The target is a transposase family protein from Bacillales.

Target sequence: MYKQFTTDLVHLPSFELGEIYKMNGVWEIQLIPRQQSFICPLCFQKSVNHARPKERVLKHLFIPTHGLIYVRVPVYRQRCDDCGISWSVEWPGIPQRGKVTNRFKEMVIQECKGNTFQSVSKKTGISPSTITHWFYQE

Starting binder: QPYLRLQFRNGERPYRIYIDADNERAIERIRAFFRRIYRRNRRGRREVARILRDALRRNRDRHARDVVRDFAREFGIRL

Nothing here is measured in a lab: every structure and outcome is a computer prediction.

## P14K/I30F

Q: Assume the binder takes the substitutions P14K/I30F. Is binding predicted to drop?

A: No, it is predicted to stay level. On the binder's second strand, K14 only grazes target E90, as proline does. In the first helix, F30 keeps isoleucine's contact with target L42 and adds I85, while binder F8 loses L42. The starting design remains the template, our best so far.

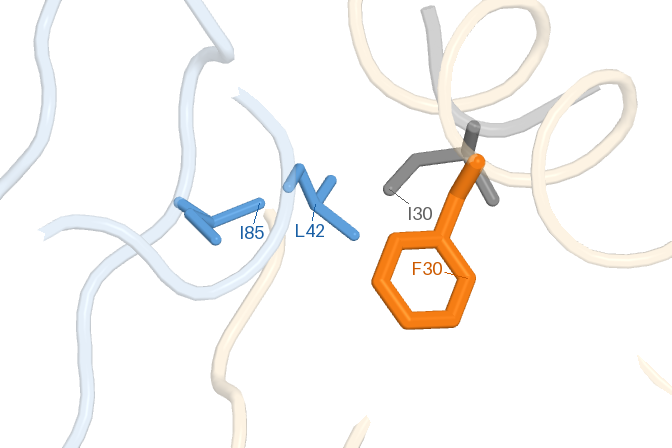
I30F beside target L42 and I85, with the old side chain gray, the new one orange and target residues blue. Dashes in these pictures mark polar contacts in a single prediction; the discussion ignores those that don't recur across predictions.

## F33P

Q: Does F33P undermine what the template does well?

A: Yes, predicted binding weakens. F33, in the first helix, rests against target L42, and the mutant has no reliable docked position. Proline probably both removes a hydrophobic contact and disturbs the helix.

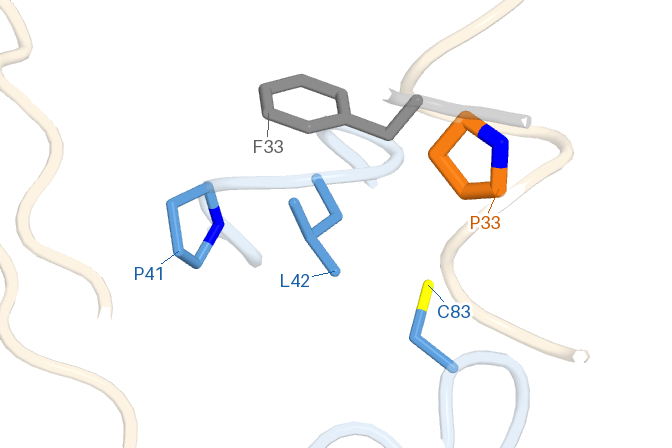
F33P with target P41, L42 and C83.

## I30V

Q: Is the I30V mutant predicted to bind more tightly than the template?

A: Yes, more tightly. Isoleucine packs against target L42, whereas the shorter valine scarcely reaches it, so the contacts do not explain the gain. Perhaps less bulk lets the helix settle better. I30V joins the template.

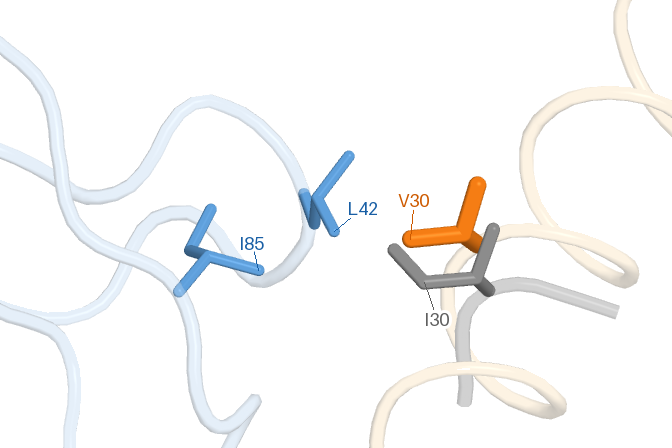
I30V with target L42 and I85.

## Y15F/A26L

Q: With Y15F/A26L, would the modelled complex be more or less stable?

A: Far less stable. Y15, on the second strand, lies against target P41 and W87, and A26, in the first helix, against target G84. The mutant cannot be placed with confidence. Leucine may crowd that close approach, or the tyrosine hydroxyl may matter; this pair cannot separate the two.

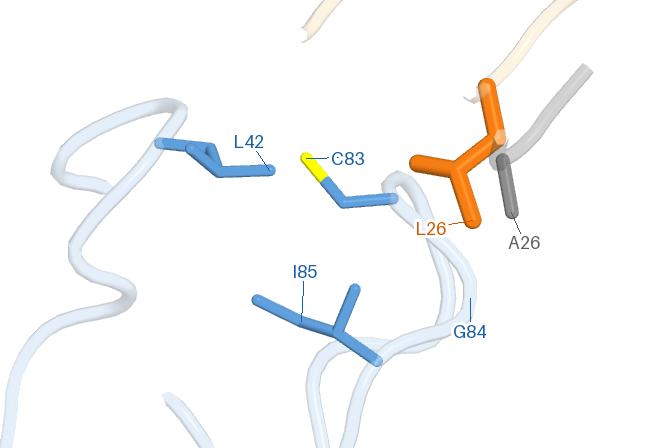
A26L with target L42, C83, G84 and I85.

## D20Y

Q: Suppose we introduce D20Y. Is binding predicted to drop?

A: Yes, it is. D20, on the second strand, brushes target G84, while tyrosine finds no lasting contact. Binder R25 gains a hydrogen bond to the backbone of target D82, so the contacts offer little explanation for the decline.

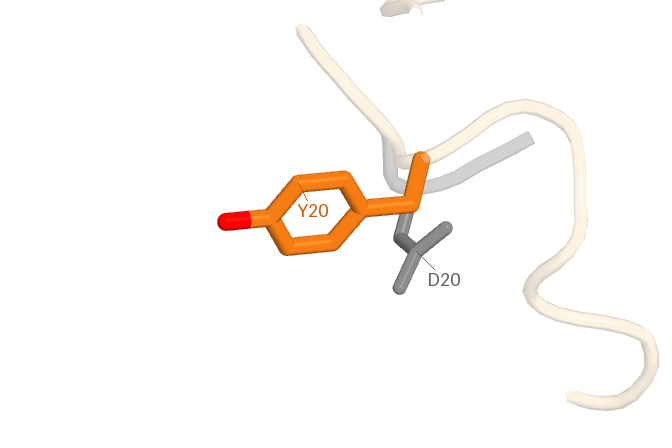
D20Y, with no target residue near enough to draw.

## I19M

Q: Does I19M undercut the template's predicted binding?

A: No, it builds on it. Both side chains pack against target I85 from the second strand. With the partner unchanged, we can only infer that flexible, unbranched methionine fits this hydrophobic spot better. I19M is carried forward.

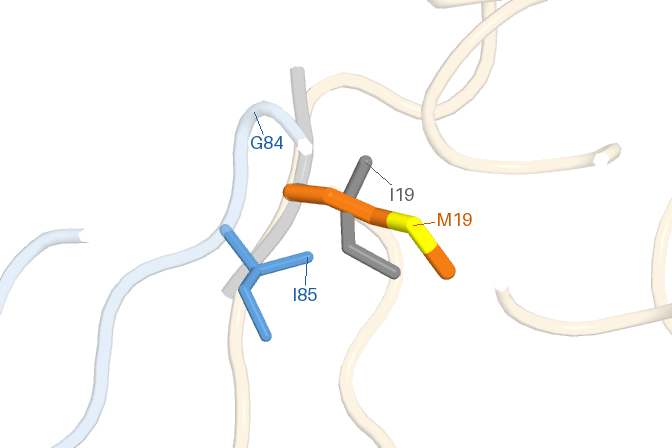
I19M with target G84 and I85.

## I17Y

Q: Is the I17Y mutant expected to bind more tightly than the template?

A: No, expected binding is far weaker. I17, on the same strand, packs against target I85, and with tyrosine no dependable arrangement emerges. A large ring with a polar tip is probably a poor fit for this hydrophobic site.

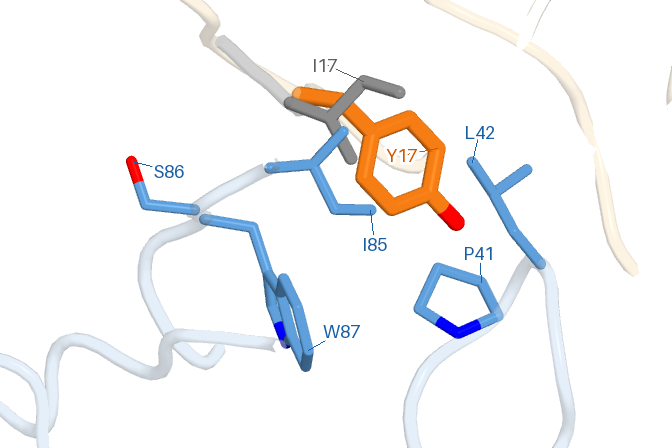
I17Y with target P41, L42, I85, S86 and W87.

## A26Y

Q: If A26Y went into the binder, would the predicted complex be more or less stable?

A: Much less stable. Tyrosine keeps alanine's contact with target G84 and adds C83, and binder R29 gains packing and a hydrogen bond at target D82. But binder N10 loses its hydrogen bond to the backbone of target P41, and binder R16 leaves target Q96. Bulk here may shift the whole binder, which would also fit Y15F/A26L.

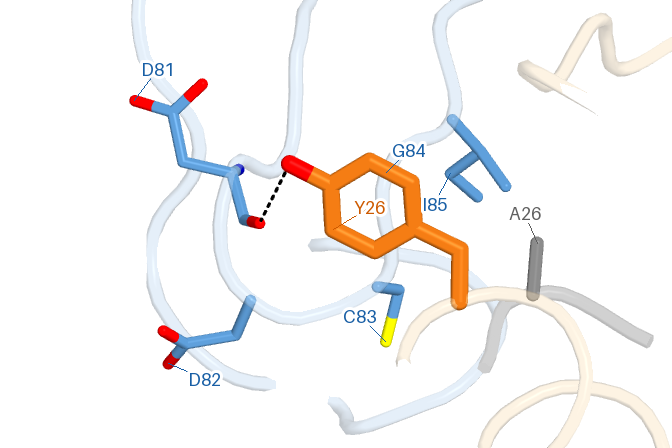
A26Y with target D81, D82, C83, G84 and I85.

## Q1N

Q: Assume Q1N is introduced. Is binding predicted to fall?

A: No, it is predicted to hold steady. Neither amide at the binder's first position makes a consistent target contact. Binder N10's hydrogen bond to target P41 disappears here too, so that bond alone seems dispensable. The template keeps Q1.

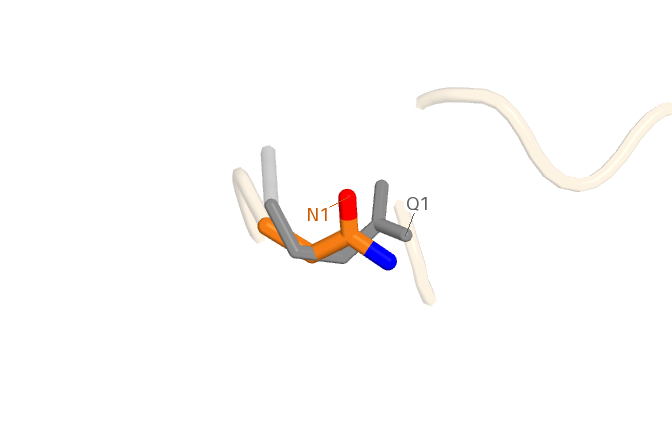
Q1N, with no target residue within drawing range.

## R29Y

Q: Does R29Y undermine the template's hold on the target?

A: Yes, predicted binding falls sharply. R29, in the first helix, lies against target C83, and the mutant's placement is uncertain. A rigid ring may be unable to follow the surface as arginine does, and it gives up positive charge near target D82.

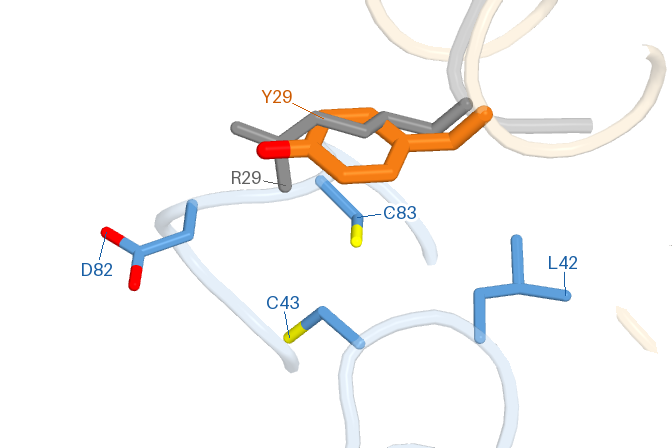
R29Y with target L42, C43, D82 and C83.

## R13F

Q: Is the R13F mutant modelled to bind more tightly than the template?

A: No, modelled binding is weaker. R13, on the second strand, lightly touches target Q35 and E90, while phenylalanine packs against Q35 alone. These polar neighbours, one of them acidic, probably suit arginine better.

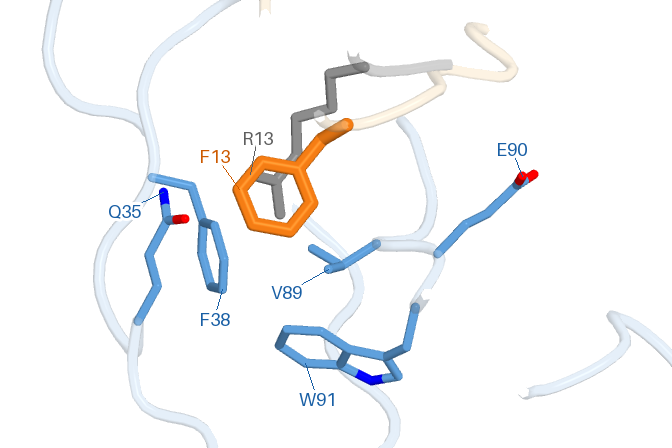
R13F with target Q35, F38, V89, E90 and W91.

## P14Y

Q: Would P14Y make the computed complex more or less stable?

A: About equally stable. Proline packs against target E90 in this template, and tyrosine only skims it. Together with the earlier lysine mutant, this suggests a tolerant position. P14 stays.

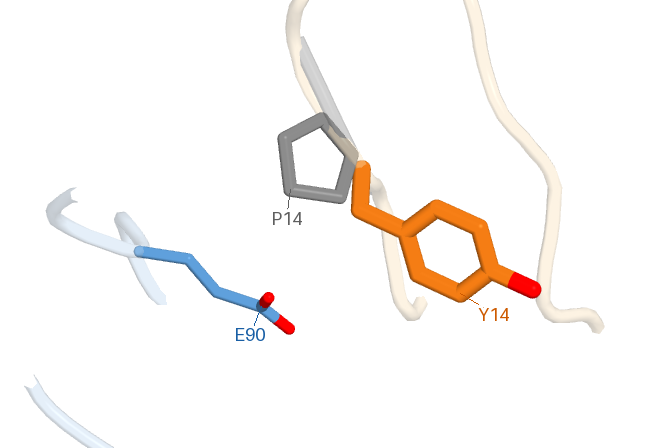
P14Y with target E90.

## N10L/Y18E

Q: Suppose the binder takes N10L/Y18E. Is binding predicted to drop?

A: No, it is predicted to rise. On the first strand, L10 replaces asparagine's hydrogen bond to target P41 with packing against it. On the second, E18 keeps tyrosine's backbone hydrogen bond with target S86 and adds a salt bridge to target R77. Binder I17 gains target L42, while binder R16 loses packing on target Q96. Either the hydrophobic contact or the charge pair could be responsible, and both substitutions enter the template.

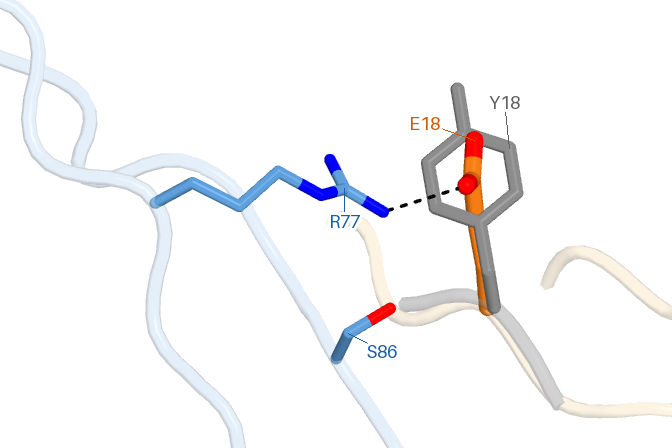
Y18E with target R77 and S86.

## R29T

Q: Does R29T erode the template's predicted binding?

A: Yes, it does. Threonine keeps arginine's contact with target C83 and adds L42. Binder F8 gains target L42, binder R16 regains target Q96, and binder A26 trades packing on target G84 for a backbone hydrogen bond with C83. These additions do not explain a loss. Since tyrosine also fares poorly, arginine's flexible reach or charge probably matters.

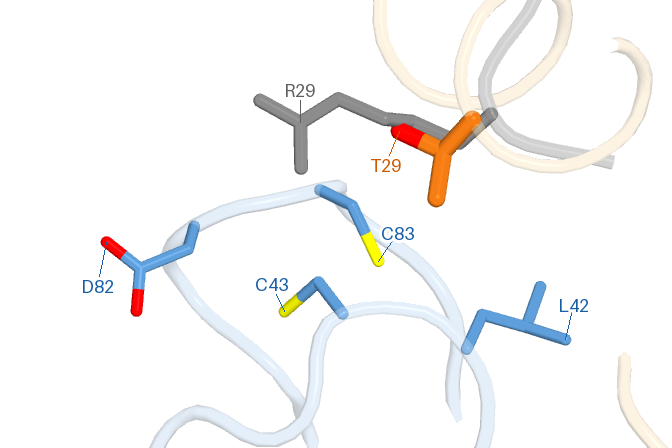
R29T with target L42, C43, D82 and C83.

## R16Y

Q: Is the R16Y mutant predicted to bind more tightly than the template?

A: No, more weakly. R16, on the second strand, packs against target E90 and forms a salt bridge with it. Tyrosine packs against target E90 and Q96 but cannot pair charges, the likely cost. Binder I17 also loses target L42.

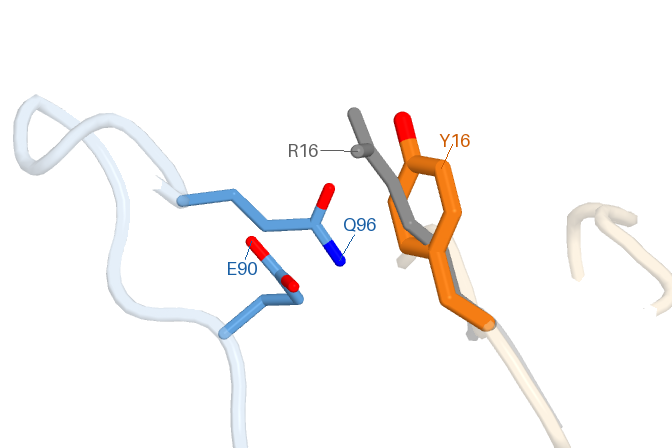
R16Y with target E90 and Q96.

## Y15M/R16L

Q: With Y15M/R16L, would the modelled complex be more or less stable?

A: Less stable. M15 keeps tyrosine's contacts with target P41 and W87, but L16 loses the salt bridge and merely brushes target S86, W87, S88 and E90. Binder F8 gains target L42, while binder L10, P14 and I17 lose target P41, E90 and L42, respectively. The missing charge echoes R16Y, though methionine may share responsibility.

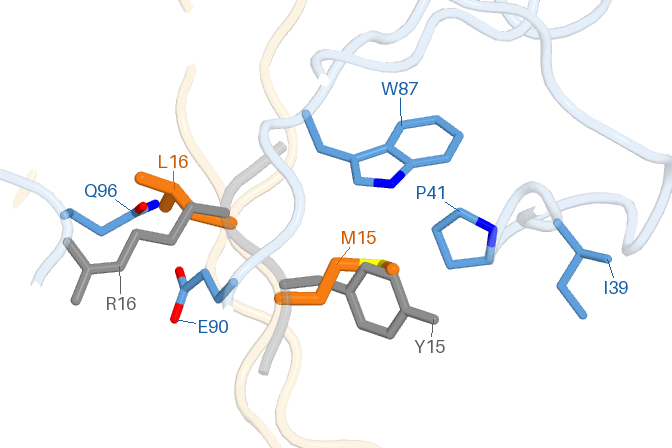
Y15M/R16L with target I39, P41, W87, E90 and Q96.

## M19F/N23S

Q: Assume M19F/N23S is introduced. Is binding predicted to drop?

A: No, it is predicted to stay level. F19 packs against target I85 as methionine does. In a binder loop, S23 gives up asparagine's faint contact with target G84, and binder A26 loses G84 too. Position 19 seems to accept a ring, at least in this pairing. The template is unchanged.

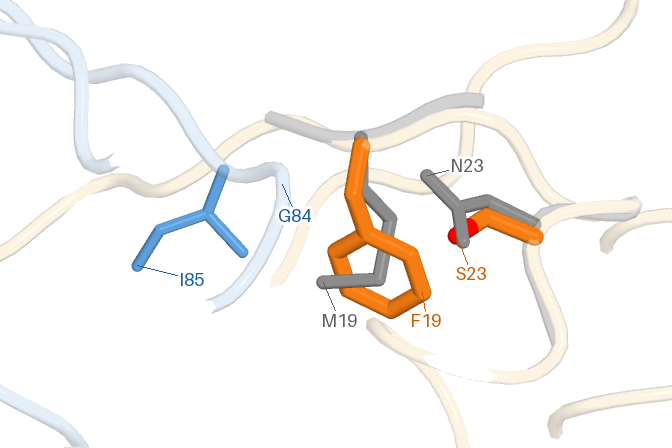
M19F/N23S with target G84 and I85.

## What the predictions favor

The best design carries N10L/Y18E/I19M/I30V. It is predicted to bind far better than the start, with a confidently modelled interface.

Final binder: QPYLRLQFRLGERPYRIEMDADNERAIERVRAFFRRIYRRNRRGRREVARILRDALRRNRDRHARDVVRDFAREFGIRL

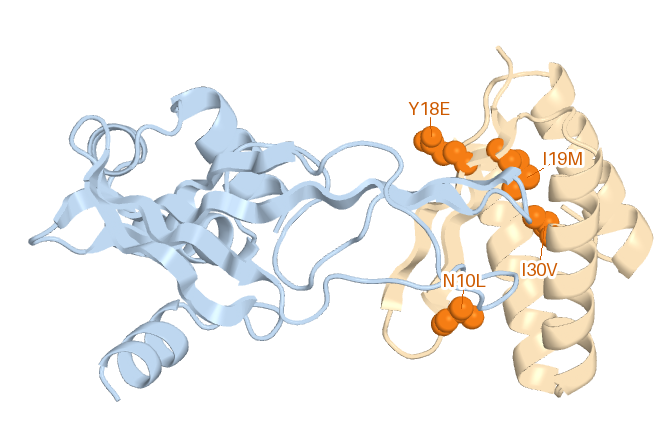
The final complex, target pale blue and binder pale orange, with side chains that differ from the start as orange spheres.

The predictions favor a binder strand that pairs with the target's backbone at S86 and mixes hydrophobic and charged side chains. Binder F8, L10 and Y15 cover target P41, with Y15 also on W87. Binder I17 and F33 meet target L42, and binder I17 and M19 meet target I85. Binder R16 and E18 complement target E90 and R77, although E18 and L10 are only tested together, and binder R13 hydrogen-bonds to target Q35.

In the binder's helix, the predictions favor small A26 against target G84, compact V30, and long, charged R29 along target C83. Binder R25 and R36 add hydrogen bonds to the target's backbone at D82 and L42.

They argue against tyrosine at binder positions 17, 20 and 26, proline at 33, and uncharged replacements for the arginines at 13, 16 and 29. Positions 1 and 14 appear forgiving. Extra contacts alone do not ensure better predicted binding; size and charge seem to count for more.